# Antibody variants against a YchJ-like domain

The target was a YchJ-like middle NTF2-like domain-containing protein from Chloroflexota.

Target sequence: MKLCPCHSGEPYQTCCQPYHNGQPPPTPEALMRSRYAAYALGKVGYVLKTEHPDSPRLKTDVAAFRKDLKWFCEHTEFVGLHILKQATTSLEQATVTFHAVLIQDGRDASFTERSLFEKVNGRWLYVKPVTGRAWGA

Starting antibody Fv, numbered sequentially along each chain: VH: EVKLEESGAELVRPGASVTLSCAASGYSFTRYRIHWVKQPPVGGLEWIGTLFPGSGDTAYNQNFKGRATLTADKSSSTAYMELRSLTSEDSAVYYCTRAPLNPMSPSGYNYIDYWGQGTSVTVSS VL: DIQMTQSPSSLSASLGGKVTITCQSSQDVYKQLGWYQHKPGKGPRLLIHYASFLEPDIPSRFSGSGSGRDYSFSISNLEPEDTATYYCLQYFNTPWTFGAGTKLELK

This is the structural model for those sequences.
Amino acid sequence: MKLCPCHSGEPYQTCCQPYHNGQPPPTPEALMRSRYAAYALGKVGYVLKTEHPDSPRLKTDVAAFRKDLKWFCEHTEFVGLHILKQATTSLEQATVTFHAVLIQDGRDASFTERSLFEKVNGRWLYVKPVTGRAWGA
Amino acid sequence: EVKLEESGAELVRPGASVTLSCAASGYSFTRYRIHWVKQPPVGGLEWIGTLFPGSGDTAYNQNFKGRATLTADKSSSTAYMELRSLTSEDSAVYYCTRAPLNPMSPSGYNYIDYWGQGTSVTVSS
Amino acid sequence: DIQMTQSPSSLSASLGGKVTITCQSSQDVYKQLGWYQHKPGKGPRLLIHYASFLEPDIPSRFSGSGSGRDYSFSISNLEPEDTATYYCLQYFNTPWTFGAGTKLELK
């Protein structure tokens, strides 16, 4: 039984696999972990499907974005994921701050992001990084 | 070994435009971002903007939006910055820099890991 | 925009000694902060990323620490080649912003 690539310590089959198979993640953290696992497994379609539809990357040139995602997944090792902070600002909006431990072509590519999530039609979606401005700015 | 070879010094008149080049070697050019940074004679460093040569994606510091254009030629592994409507305040050393790609985020930006040697631009009447 | 307040603006120090440079950001940058060394006639060189991760080939006498809004950079066992200007850079939010720099001279 293989552990989930999201680094939860749970088996993939009981962690992120249900979400990759179509179940809506119940929380912003669950969505964030499922997207991380999708990157690690090369599931680019899941990454695209769970990004907020108003994202400029989806509106401008999704084919180019898909190619970039595919390359990134192929050249990056997804070594770790640490949830640093979470905040719920409303029933439909939340932030998750995480540190992703990544190695890209033998070099450290780790980063931290405070990510905004919104619930749209009953599903949590990734919106954008928070720029440090007040919520909604 | 990673190299970012920038074009030579420029002397230009106010109101003119200049195009600076940055020839990259020693790595996969289309898989890293290029950032441009200004160092005026007095004062600190200022981030101008960024380009991903693979997709052509760009973003600019608002102070340069409308005056700066970042482009790349994949076949020659060369990045370019055109800076228009020059004034004496644009006299500076301009650096070409590289950073790892991160498409997990719409910002997609990570730390600068290599810098070119800089190109001096002097704007004088 | 995130403002970076770097101090001091200049330092004079003895060979073999230790110096510490600080950067304070106007908001949390979540350790997405790099330290760069800049010598005349050359491009800056990355020393430390993510506040504390030393780059390959950089001597361990260079170190960084901090979190939130407050970050420090230190050089121990100072050597003559450490004469340079040092900058912090936050790469958490655009526009990316630098500290004003610290000019280090060895006496």

All structures and outcomes here were computational predictions, and none was confirmed by experiment.

## Trial 1: heavy p.Pro106Ala

Heavy Pro106, in CDR-H3, lay against target Arg57, Tyr126 and Pro129. With alanine there, predicted binding seemed level with the starting design, which remained the running best.

Ala106 touched target Tyr126 and Lys128 and formed a backbone hydrogen bond to Tyr126. That bond may have offset the loss of the proline ring's packing.

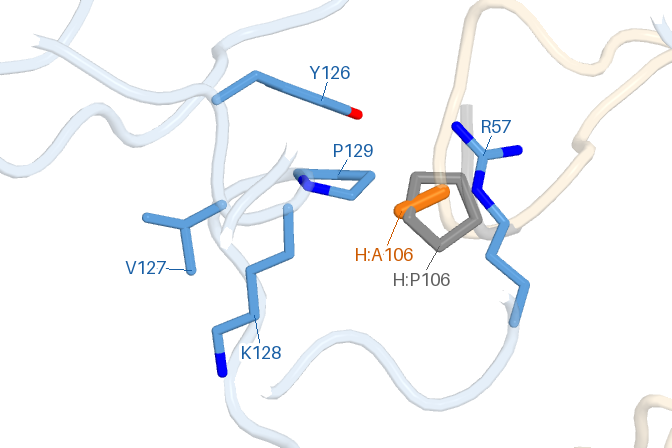
Heavy p.Pro106Ala is shown near target Arg57, Tyr126, Lys128 and Pro129, with the old side chain gray, the new one orange and target residues blue. In every panel, a dashed line is a polar contact in that particular model; the discussion ignores those that don't recur across predictions.

## Trial 2: heavy p.Pro103Leu and light p.Tyr30Ile

Heavy Pro103, in CDR-H3, contacted target Leu69 and Phe72, and its backbone hydrogen-bonded to Arg57. Light Tyr30, in CDR-L1, touched target Thr97 and Thr112. The variant was predicted to bind more tightly and became the running best.

Leu103 kept proline's contacts and added packing on target Asp68 and a backbone bond to Tyr39. Light Ile30 retained only Thr112. Heavy Tyr32 gained a bond to target Asp105, and heavy Leu101 reached target Phe72. Leucine plausibly suited this greasy helical patch, but neither swap could be credited alone.

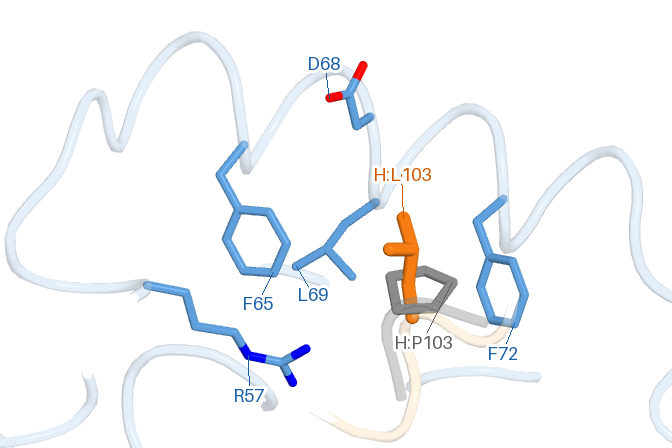
Heavy p.Pro103Leu is shown with target Arg57, Asp68, Leu69 and Phe72.

## Trial 3: heavy p.Asn110Ala and light p.Phe53Trp

Heavy Asn110, in CDR-H3, hydrogen-bonded to the backbone of target Ala109, while light Phe53, in CDR-L2, grazed target Asp108. Swapping both left a much weaker predicted binder, and the pair was dropped.

Trp53 spread across target His99, Asp108 and Ser110, but Ala110 made no lasting contact and heavy Leu101 left target Phe72. The missing hydrogen bond or the indole's bulk could have been responsible.

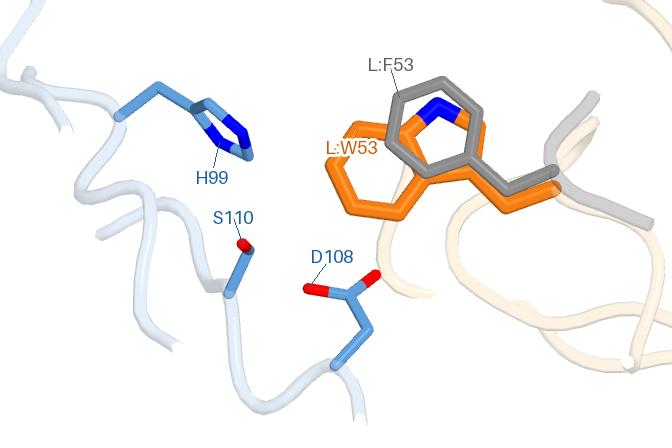
Light p.Phe53Trp is shown with target His99, Asp108 and Ser110.

## Trial 4: heavy p.Asn102Ile

Heavy Asn102, in CDR-H3, rested on target Phe111. Isoleucine was expected to weaken binding and was not kept.

Ile102 touched both target Ala109 and Phe111, but neighboring heavy Leu101 lost target Phe72. The branched side chain may have disturbed the loop's shape enough to outweigh the added hydrophobic contact.

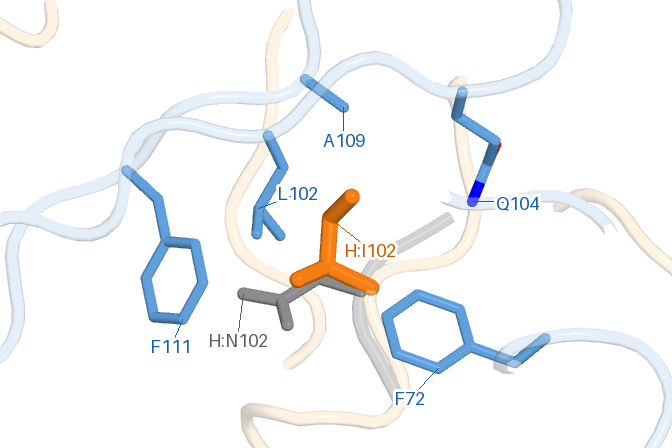
Heavy p.Asn102Ile is shown with target Phe72, Ala109 and Phe111.

## Trial 5: heavy p.Ser105Asp

Heavy Ser105, in CDR-H3, hydrogen-bonded to Glu113 on a target strand. The computed verdict on aspartate was a large loss, so serine stayed.

Asp105 pressed against target Glu113, probably replacing a favorable bond with repulsion between carboxylates. Elsewhere, light Phe53 settled on target Asp108, but heavy Asp113 lost a salt bridge to target Arg107.

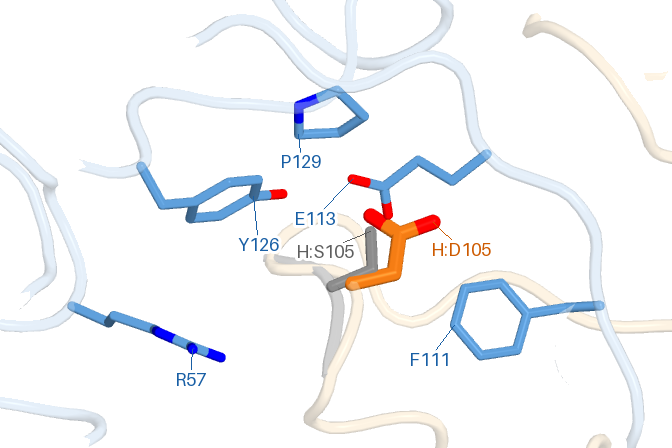
Heavy p.Ser105Asp is shown with target Arg57, Phe111 and Glu113.

## Trial 6: heavy p.Ser55Leu and heavy p.Tyr111Val

Heavy Ser55, in CDR-H2, only brushed target Asp68. Heavy Tyr111, in CDR-H3, hydrogen-bonded to the backbone of target Asp108. Predicted binding for the variant seemed far below the running best, and both swaps were discarded.

Leu55 merely skimmed target Ala64 and Asp68, Val111 found no stable partner, and heavy Leu101 lost target Phe72. Removing tyrosine's reach and hydrogen bond was a plausible cause, although the swaps were not tested separately.

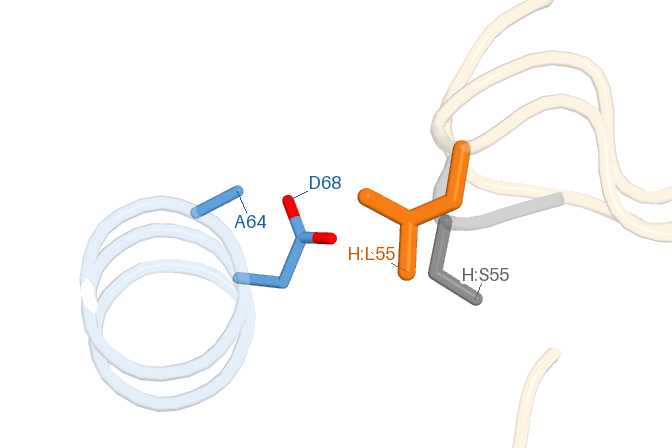
Heavy p.Ser55Leu is shown with target Ala64 and Asp68.

## Trial 7: heavy p.Leu103His

Heavy Leu103 packed against target Asp68, Leu69 and Phe72, with backbone bonds to Tyr39 and Arg57. The histidine variant was predicted to bind far less tightly, so leucine was retained.

His103 preserved both backbone bonds but lost target Leu69. This pointed to the side chain: a flat, polar ring probably fitted the hydrophobic patch less well than leucine.

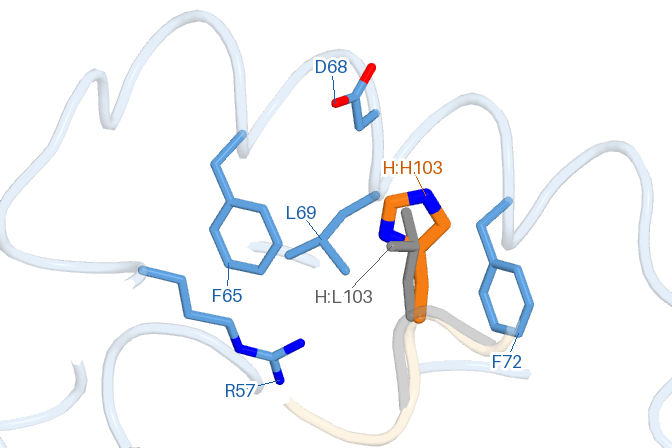
Heavy p.Leu103His is shown with target Asp68, Leu69 and Phe72.

## Trial 8: heavy p.Pro100Arg

Heavy Pro100, in CDR-H3, made only glancing contact with target Gln104 and Ala109. Swapping in arginine gave a stronger predicted binder, which became the running best.

Arg100 hydrogen-bonded to the backbone of target Gln104 and lay along Arg107, which light Pro56 now also touched. Heavy Asp113 lost its salt bridge to target Arg107, and heavy Met104 lost target Leu102. Arginine's reach into this target loop apparently outweighed those losses and the closeness of two positive charges.

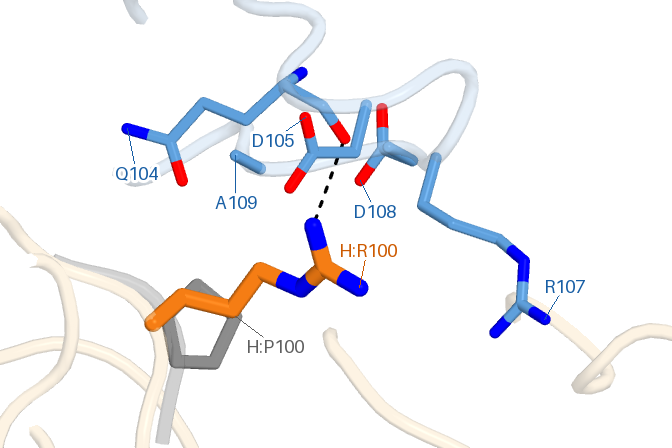
Heavy p.Pro100Arg is shown with target Gln104, Arg107 and Ala109.

## Trial 9: heavy p.Pro106Ala

The swap from trial 1 was repeated, now alongside heavy Arg100, heavy Leu103 and light Ile30. Heavy Pro106 still lay on target Arg57, Tyr126 and Pro129. Alanine was expected to improve binding and joined the running best.

Ala106 made the same contacts as in trial 1, but this time its neighbors gained too. Heavy Met104 recovered target Leu102, heavy Ser105 formed a backbone bond to target Arg57, and heavy Ser107 reached target Pro129. Removing the ring may have let the loop settle more closely, a benefit that apparently depended on the intervening swaps.

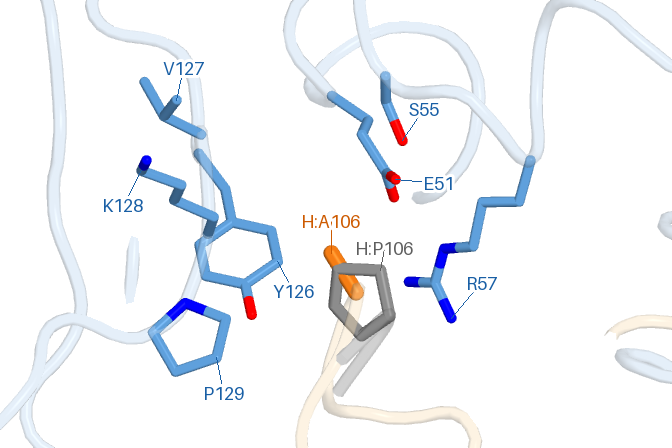
Heavy p.Pro106Ala is shown with target Arg57, Tyr126, Lys128 and Pro129.

## Trial 10: light p.Gln27Ser and light p.Tyr50Thr

Light Gln27, in CDR-L1, touched target Arg133. Light Tyr50, in CDR-L2, both packed against and hydrogen-bonded to target His99 and Thr112. The computed verdict was a large loss, and neither swap was kept.

Ser27 only grazed target Gly132, Thr50 scarcely reached target His99 and Ser110, and light Phe53 lost target Asp108. Both replacements were probably too short. Tyr50 had more to lose, but its share was not isolated.

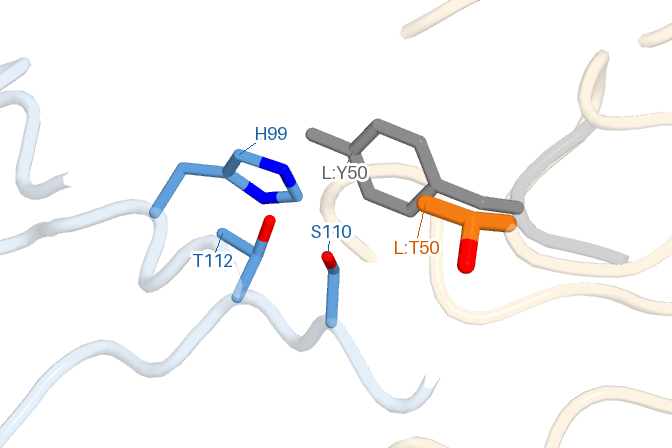
Light p.Tyr50Thr is shown with target His99, Ser110 and Thr112.

## Trial 11: heavy p.Phe52Trp

Heavy Phe52, in CDR-H2, lay against Asp68 on a target helix. With tryptophan, predicted binding seemed much weaker than for the running best, which was left unchanged.

Trp52 added contact with target Trp71, but the antibody shifted. Heavy Tyr32 lost its bond to target Asp105, and heavy Arg100 lost its hold on target Gln104 and Arg107. The larger ring probably could not fit without moving the rest of the interface.

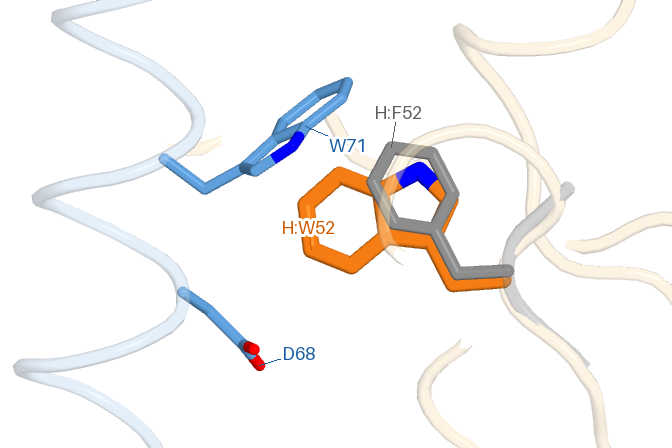
Heavy p.Phe52Trp is shown with target Asp68 and Trp71, the old binder overlaid on the new pose.

## Trial 12: heavy p.Arg100Asn

Heavy Arg100 bonded to the backbone of target Gln104 and packed on Arg107 and Ala109. The asparagine variant was predicted to bind far less tightly and was set aside.

The antibody moved, and Asn100 bonded instead to the backbone of target Trp135. Heavy Ser28 and Thr30 replaced heavy Tyr32 as partners of target Asp105, while heavy Arg31 lost its salt bridge to target Asp68. Asparagine was probably too short to anchor the previous pose.

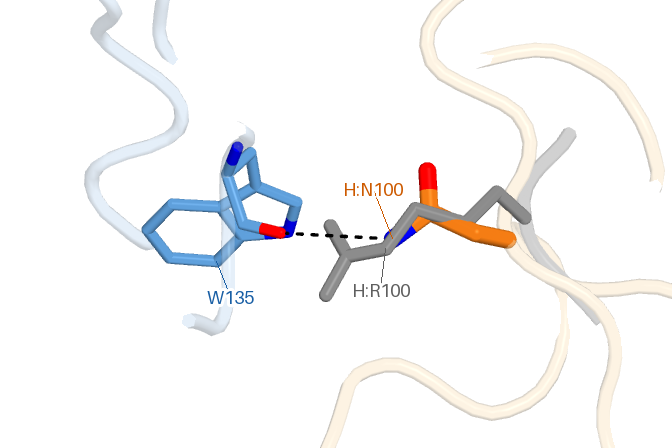
Heavy p.Arg100Asn is shown with target Trp135, the old binder overlaid on the new pose.

## Trial 13: heavy p.Arg31Tyr and light p.Phe92Tyr

Heavy Arg31, in CDR-H1, formed a salt bridge with target Asp68 and rested on Trp71. Light Phe92, in CDR-L3, touched target Thr131. Swapping in both tyrosines left a weaker predicted binder, so neither was carried forward.

Tyr31 kept target Trp71 but could not supply the salt bridge. Tyr92 exchanged its packing for a bond to the backbone of target Val130. The missing charge pair may have mattered, though either swap could have contributed.

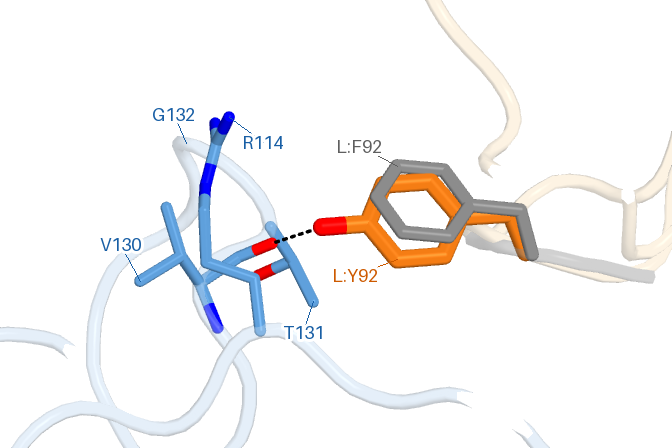
Light p.Phe92Tyr is shown with target Val130 and Thr131.

## Trial 14: heavy p.Arg100Pro

This swap restored the original proline where heavy Arg100 engaged target Gln104, Arg107 and Ala109. It was expected to weaken binding greatly, and arginine stayed.

Pro100 hardly reached target Gln104. Light Glu55 gained a salt bridge to target Arg107, but light Pro56 lost Arg107, light Ile30 lost target Glu113, and heavy Leu101 lost target Phe72. As with asparagine, a shorter residue seemed unable to hold the target loop.

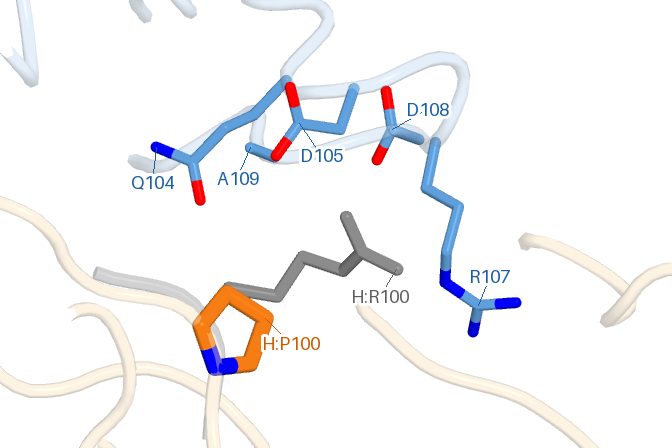
Heavy p.Arg100Pro is shown with target Gln104, Arg107 and Ala109.

## The final design and what the target favored

The best design came from trial 9 and carried heavy p.Pro100Arg, p.Pro103Leu and p.Pro106Ala with light p.Tyr30Ile. It was predicted to bind far better than the start, through a confidently modelled interface.

Final sequence: VH: EVKLEESGAELVRPGASVTLSCAASGYSFTRYRIHWVKQPPVGGLEWIGTLFPGSGDTAYNQNFKGRATLTADKSSSTAYMELRSLTSEDSAVYYCTRARLNLMSASGYNYIDYWGQGTSVTVSS VL: DIQMTQSPSSLSASLGGKVTITCQSSQDVIKQLGWYQHKPGKGPRLLIHYASFLEPDIPSRFSGSGSGRDYSFSISNLEPEDTATYYCLQYFNTPWTFGAGTKLELK

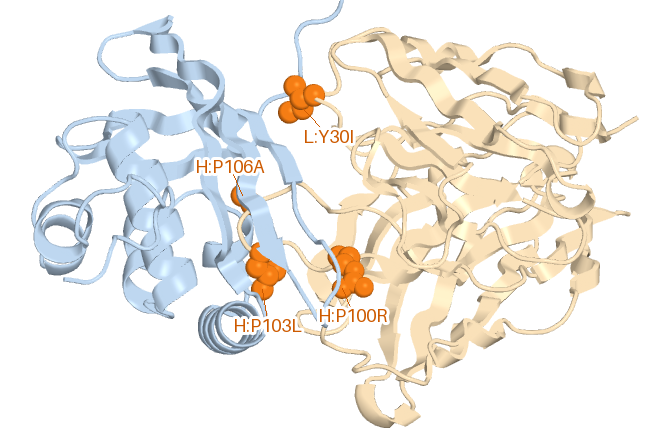
The final complex is shown with the target pale blue, the binder pale orange and the changed side chains as orange spheres.

The predictions favored an interface centered on CDR-H3. Heavy 100 did best with a long arginine reaching the target's Gln104 loop, heavy 103 with an aliphatic leucine against target Leu69 and Phe72, and heavy 105 with a neutral hydroxyl beside target Glu113. Heavy 102 preferred asparagine to isoleucine, and a small alanine at heavy 106 helped once the other swaps were present. Heavy Met104, never varied, sat among target Tyr36, Tyr39, Phe72, Phe78, Leu102 and Phe111.

Paired swaps suggested, less firmly, keeping the positive charge at heavy 31, the backbone-binding side chains of heavy Asn110 and Tyr111, and tyrosine at light 50. The predictions argued against an acid facing target Glu113, histidine at heavy 103, shorter residues at heavy 100 and extra bulk at heavy 52. Added local contacts were a poor bargain when they came at the cost of established ones elsewhere.